Interviewer: A tryptophan sits in a loop of this target, beside a patch of strands with both greasy and charged side chains. The protein is a DUF3168 domain-containing protein from a Rhodobiaceae bacterium, possibly just one domain of it, and its partner is a helical minibinder of 66 residues.

The target: MIADSLDKTQSAYAGQLLADSALTTALGGARVYDAVPHSQSFPYVVLGSGVARDWSGQGTPGSELTLAFDVYSRSHGRSEVAQLAGLVSDALTASDPSVSGYRVVLAEVTRIETDRLKDAKTYRARITLRVLVEPA

The starting binder: EPDFKKMSEDEIRDYALQNGVSEANADEIARLASPEVRDYKALVRHIEASGSPAAFAVGREILRQR

Predicted starting complex, target first:
Amino acid sequence: MIADSLDKTQSAYAGQLLADSALTTALGGARVYDAVPHSQSFPYVVLGSGVARDWSGQGTPGSELTLAFDVYSRSHGRSEVAQLAGLVSDALTASDPSVSGYRVVLAEVTRIETDRLKDAKTYRARITLRVLVEPA
Amino acid sequence: EPDFKKMSEDEIRDYALQNGVSEANADEIARLASPEVRDYKALVRHIEASGSPAAFAVGREILRQR
Repeated sequence: MIADSLDKTQSAYAGQLLADSALTTALGGARVYDAVPHSQSFPYVVLGSGVARDWSGQGTPGSELTLAFDVYSRSHGRSEVAQLAGLVSDALTASDPSVSGYRVVLAEVTRIETDRLKDAKTYRARITLRVLVEPA
Repeated sequence: EPDFKKMSEDEIRDYALQNGVSEANADEIARLASPEVRDYKALVRHIEASGSPAAFAVGREILRQR
């Protein structure tokens, strides 16, 4: 059930980002996407990669999920993408979401990585969330 | 069922020992889960590194109630 927990948990955290008023206000709307719309205006958040690994103890099933969230910004300098990265990080860890069939054991932002892309105008922040889940 | 959030460090330690956790792992689990510390990230790291199925299981019970 590793693939099922990955999909449901990623969807739950996407919903948590969309429900966060500080983040959606700073984005200028509900700009959290799985697939980015054509000609989408900056800034926005994209659901990144998801990796699931076994996190079972003897007789205690569980999964470790590594979820990426990418923020894109075209403001003058790095301040907007840094602010948005902080808001994404705060929203991801504000509470444990309900995930049907699973219990979130722990969620932790383990990495925040910022880049200036090759066009010299776009800034990206990647926020990596480690989520430990078990069957409910 | 234990209510770990209401238990003292000593009570958590005794529970872990009763459930087959070694003295060293029970001490560290109890310290990290105690009311004075409550460092659940460190608790996860400890049980992952312990190599002890008993420590892993007890740590998971504590984490369910956090």

What kind of evidence do we have?

Designer: Every structure and outcome here is computed by a model, and none is measured in an assay.

Interviewer: The first candidate is E48S, in the binder's third helix. How does it fare?

Designer: It is predicted to bind worse than the starting design. Glu48 hydrogen-bonds to that tryptophan, the target's Trp55, and forms a salt bridge with its Arg130. Serine is short and uncharged, so it probably cannot replace either link, and the binder has no reliable modelled position.

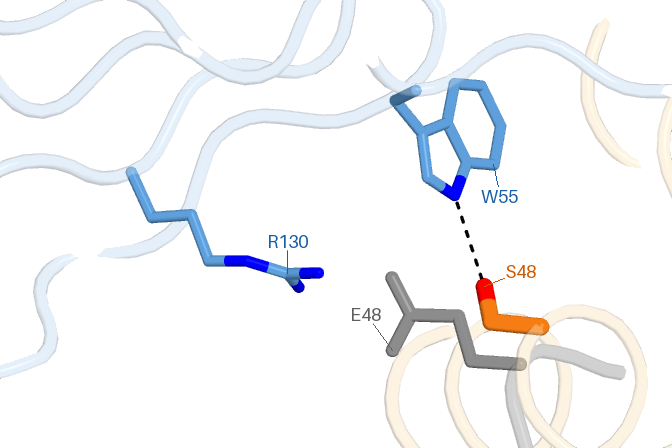
E48S beside the target's Trp55 and Arg130, with the old side chain gray, the new one orange and target residues blue. These views use one predicted model apiece and draw its polar contacts as dashes; a bond that most other predictions lack is treated as absent in the text.

Interviewer: What about R60G/L63F, in the fourth helix?

Designer: Predicted binding is far weaker. Arg60 hydrogen-bonds to the target's backbone at Trp55 and Pro61, lies against Trp55 and Thr60, and pairs with Glu134. Leu63 rests on the target's Val105. Glycine removes one side chain while phenylalanine enlarges the other, but with no dependable pose, this candidate cannot apportion the blame.

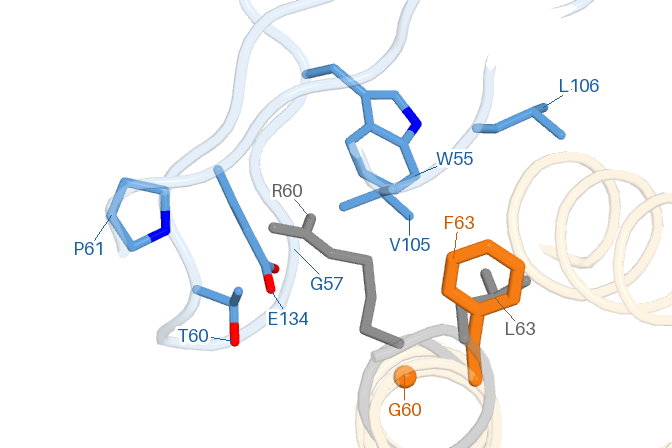
R60G/L63F with the target's Trp55, Thr60, Pro61, Val105 and Glu134.

Interviewer: And K41A, in the third helix?

Designer: Predicted binding is about the same, and the change is not kept. Lys41 leans on the target's Glu108, whereas alanine only grazes Glu108 and Leu106. The long side chain seems to contribute little here.

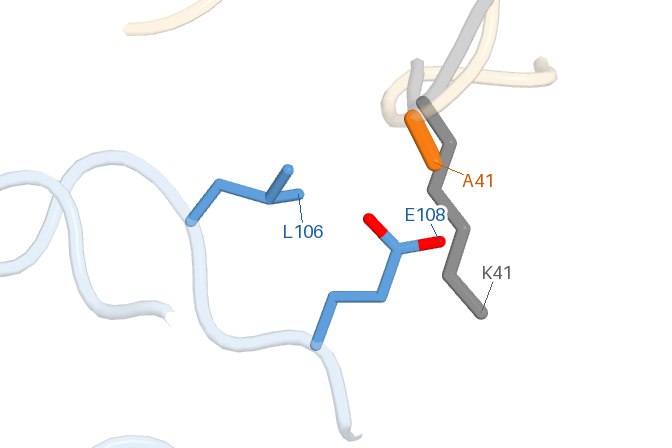
K41A near the target's Leu106 and Glu108.

Interviewer: What does E48R do?

Designer: It is expected to reduce affinity. A positive side chain replaces the acid that pairs with the target's Arg130, plausibly turning attraction into repulsion. The complex is too uncertain to show new contacts.

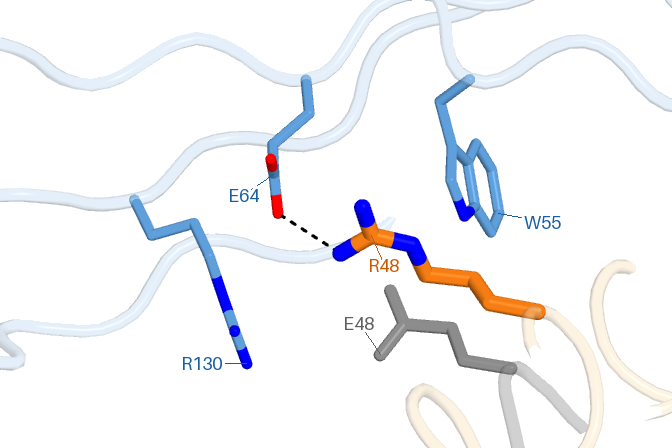
E48R with the target's Trp55, Glu64 and Arg130.

Interviewer: And E48K?

Designer: This too is expected to be a weaker binder, again without a trustworthy pose. Lysine is slimmer than arginine, but it likewise cannot pair with the target's Arg130 or accept a hydrogen bond from Trp55.

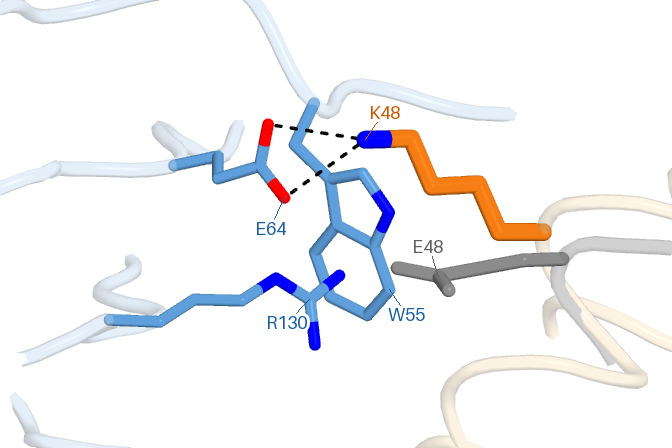
E48K with the target's Trp55, Glu64 and Arg130.

Interviewer: How does R64N, in the fourth helix, compare?

Designer: It is predicted to bind worse. Arg64 has mixed surroundings: it forms a salt bridge with the target's Glu134 but presses against the like-charged Arg103. Asparagine removes the repulsion, yet may be unable to replace the useful contacts. Its placement is uncertain, so that remains an inference.

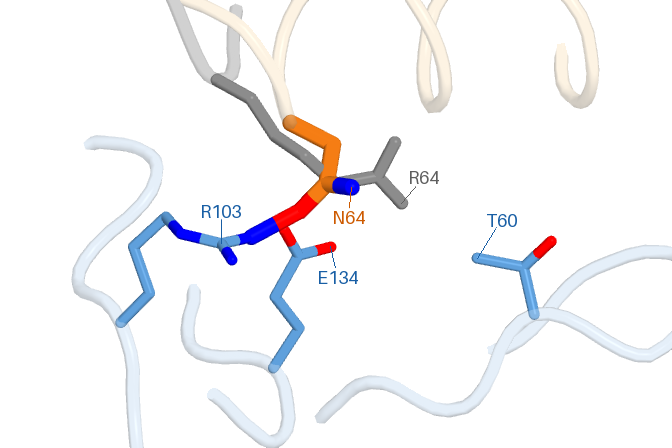
R64N among the target's Thr60, Arg103 and Glu134.

Interviewer: What happens with E1S/V37N, both in binder loops?

Designer: The pair is expected to enhance affinity, and this candidate becomes the current lead. Neither position holds a steady contact with the target, before or after. The contacts do not explain the gain, and neither change can take the credit alone.

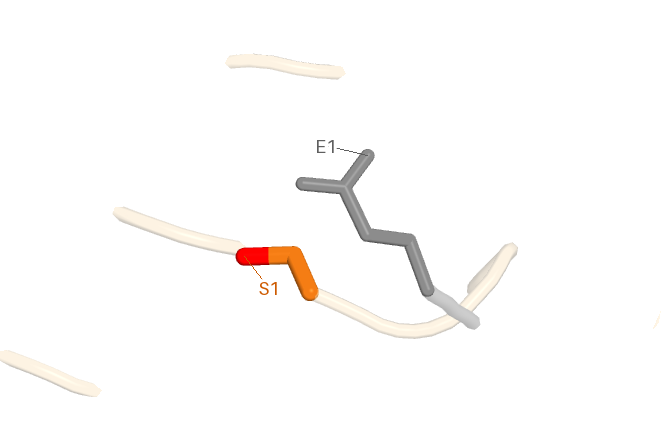
E1S, with no target residue close enough to be drawn.

Interviewer: What does P53S, in the fourth helix, do to the current lead?

Designer: Predicted binding is essentially unchanged, so proline stays. Pro53 sits against the target's Gln58, and serine hydrogen-bonds to it instead. A new hydrogen bond need not be a net gain when it replaces another contact.

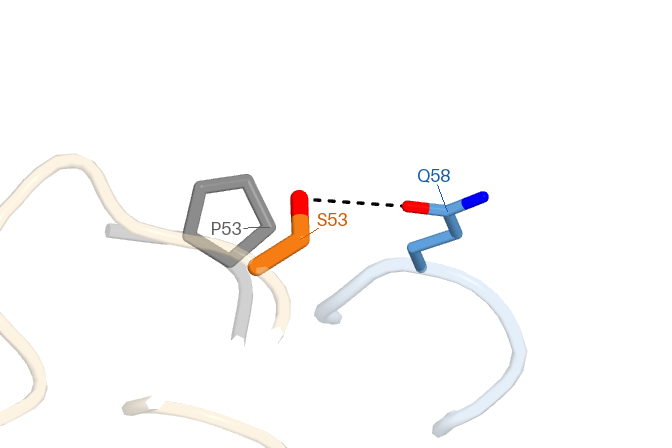
P53S beside the target's Gln58.

Interviewer: And R66K, at the binder's tail?

Designer: Predicted binding is stronger, making this the current lead. Like arginine, lysine forms a salt bridge with the target's Asp96, hydrogen-bonds to the Val105 backbone and touches Leu106. It also settles against Val105, although the binder's Arg64 loses its packing against Glu134. The slimmer tip may fit better while preserving the charge.

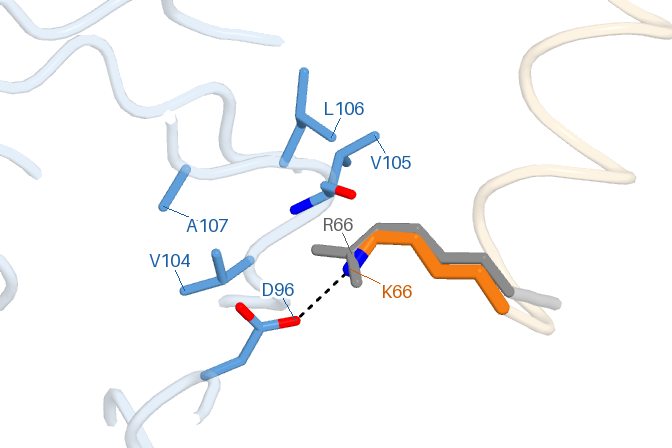
R66K with the target's Asp96, Val105 and Leu106.

Interviewer: Where does E48D leave things?

Designer: It is predicted to bind worse than the current lead. Aspartate keeps both the hydrogen bond to the target's Trp55 and the salt bridge to Arg130, so the contacts alone do not explain this. Being one carbon shorter, it may reach those partners with poorer geometry.

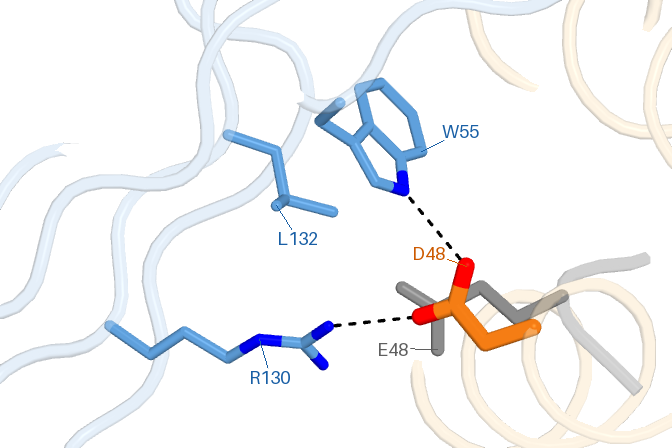
E48D with the target's Trp55, Arg130 and Leu132.

Interviewer: What about K66L?

Designer: That change is expected to reduce affinity. Leucine makes no lasting contact with the target, giving up the links to Asp96, Val105 and Leu106. The binder's Arg64 regains its packing against Glu134, which apparently does not compensate.

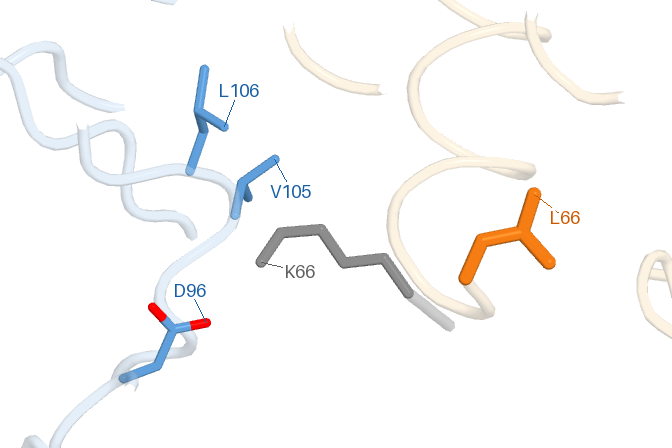
K66L near the target's Asp96, Val105 and Leu106.

Interviewer: And K66V?

Designer: Predicted binding is weaker here as well. Valine also fails to keep hold of the target. Although the target's Val105 and Leu106 are hydrophobic, the tail seems to need a long, positive side chain that anchors it at Asp96.

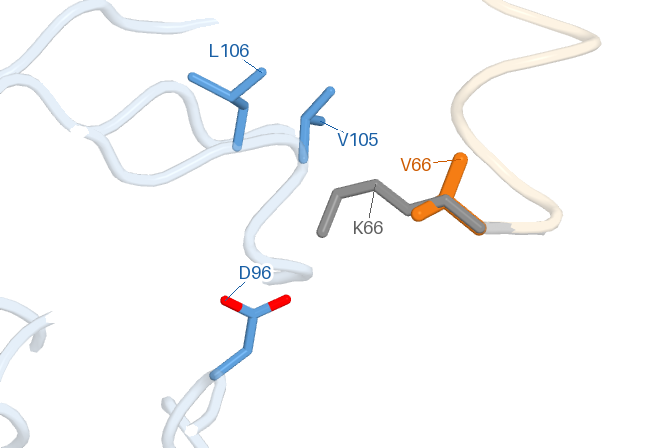
K66V near the target's Asp96, Val105 and Leu106.

Interviewer: How does R45W/F56Q, spanning the third and fourth helices, fare?

Designer: It is expected to be a far weaker binder. Arg45 has a salt bridge with the target's Glu108, while tryptophan only brushes Glu108 and Arg130. Phe56 covers the target's Trp55, Ser56 and Gly57, which glutamine hardly reaches. The binder's Val44 also loses the target's Leu132, and small gains by Arg60 and Arg64 do not rescue the candidate. Losing the aromatic cover could be costly, but neither change is tested alone.

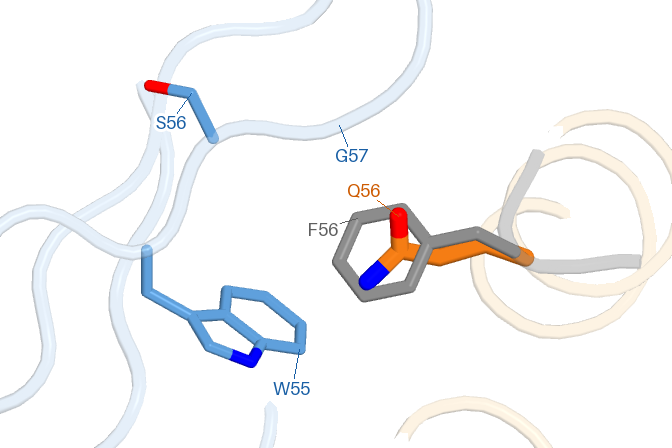
F56Q beside the target's Trp55, Ser56 and Gly57.

Interviewer: What is the outcome for R64H?

Designer: It is predicted to bind better and becomes the current lead. Histidine hydrogen-bonds to the target's Glu134, lies against it, and makes a backbone hydrogen bond with Arg103, without the crowding of like charges. Nearby, the binder's Leu63 gains a backbone hydrogen bond with Arg103, and Arg60 gains one to the backbone of Thr60. Since asparagine also removes the charge yet fares worse, the fit of the ring probably matters too.

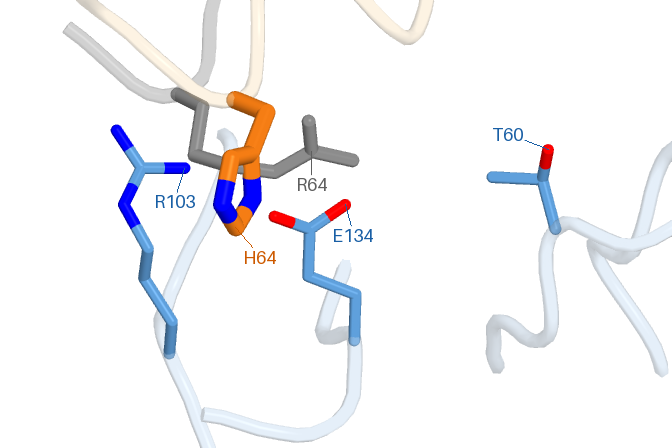
R64H among the target's Thr60, Arg103 and Glu134.

Interviewer: And R45Y?

Designer: This change is expected to enhance affinity, and it joins the current lead. The salt bridge to the target's Glu108 gives way to a hydrogen bond plus packing against the same residue. Tyrosine offers a flat ring and a hydroxyl, which together may suit that spot better than a flexible charged chain.

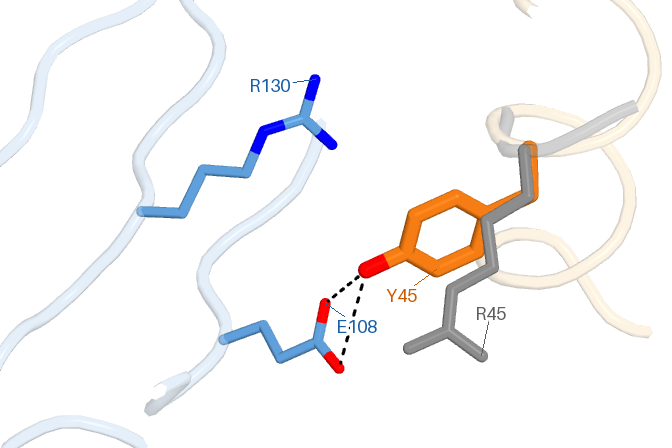
R45Y with the target's Glu108 and Arg130.

Interviewer: What comes of E48N/K66M?

Designer: Predicted binding is far weaker, and the binder has no convincing placement. Both new side chains are neutral, so neither the salt bridge to the target's Arg130 nor the one to Asp96 can form. That agrees with the single changes at these positions, though each one's share of the loss is unknown.

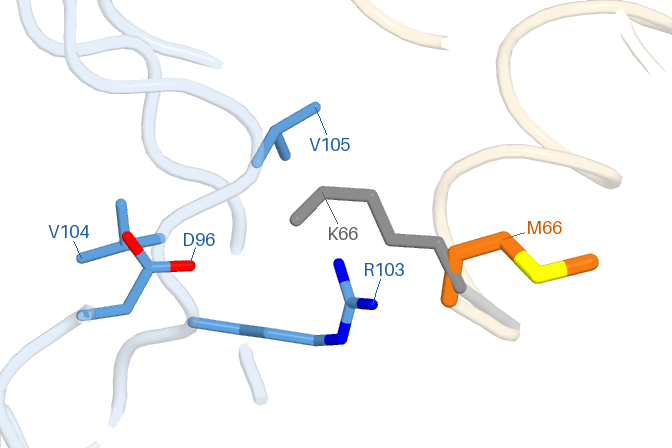
K66M, laid onto the earlier design's pose, with the target's Asp96, Arg103, Val104 and Val105.

Interviewer: What about L63F by itself?

Designer: It is predicted to bind far worse. Phenylalanine still touches the target's Val105, but the backbone hydrogen bond with Arg103 disappears, and the binder's His64 no longer rests against Glu134. The bulkier ring may nudge this end of the helix out of place.

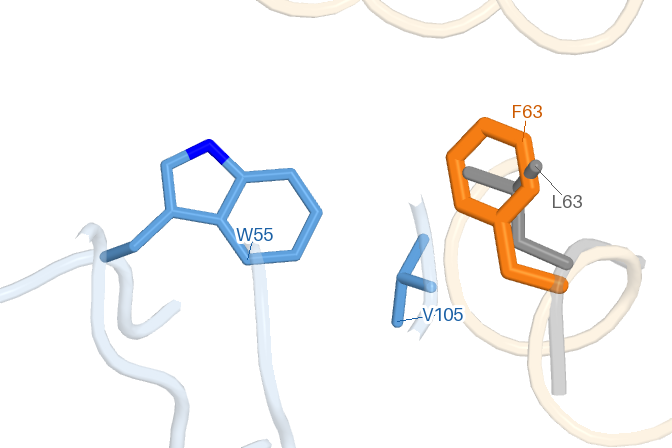
L63F with the target's Trp55 and Val105.

Interviewer: And R60T?

Designer: It is expected to reduce affinity sharply. Threonine keeps only the contact with the target's Trp55. Gone are the backbone hydrogen bonds to Trp55, Thr60 and Pro61, the packing against Thr60 and the salt bridge with Glu134. Arginine's length and many hydrogen-bond donors seem to tie the loop and strand together, which neither threonine nor glycine could do.

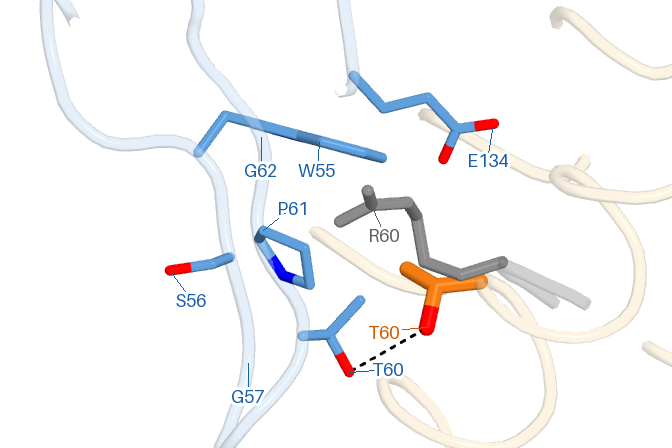
R60T with the target's Trp55, Thr60, Pro61 and Glu134.

Interviewer: Which design comes out best overall?

Designer: The one carrying E1S/V37N/R45Y/R64H/R66K. It is predicted to bind far better than the starting design, and its modelled interface is confident.

Its sequence: SPDFKKMSEDEIRDYALQNGVSEANADEIARLASPENRDYKALVYHIEASGSPAAFAVGREILHQK

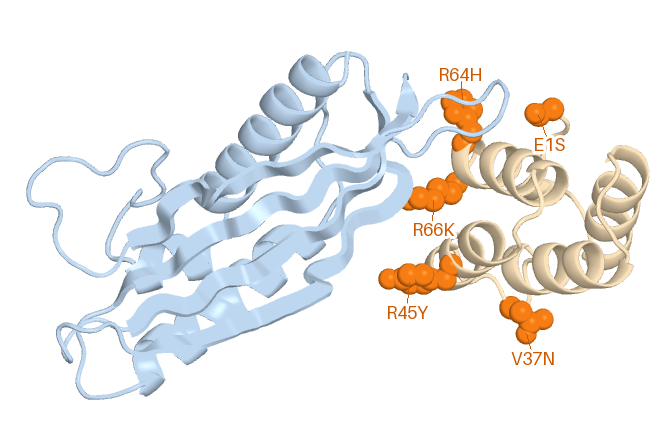
The whole final complex, with the target pale blue, the binder pale orange and side chains that differ from the start as orange spheres.

Interviewer: So what does this target want from a binder?

Designer: Around the target's Trp55, the predictions favor glutamate at binder position 48, reaching both Trp55 and Arg130, and arginine at 60, linking the loop backbone to Glu134. Phe56 covers that loop and Val44 meets the target's Leu106 and Leu132, though neither is tested in isolation.

Along the strands, they favor tyrosine at 45 against the target's Glu108, leucine at 63 on Val105, histidine at 64 between Arg103 and Glu134, and lysine at 66 reaching Asp96. Binder positions 41 and 53 look more tolerant, although Lys41 pairs with Glu108 in the final model.

The predictions argue against shortening, neutralizing or reversing the acid at 48, a short side chain at 60, a bulky ring at 63, asparagine at 64 and a hydrophobic residue at 66.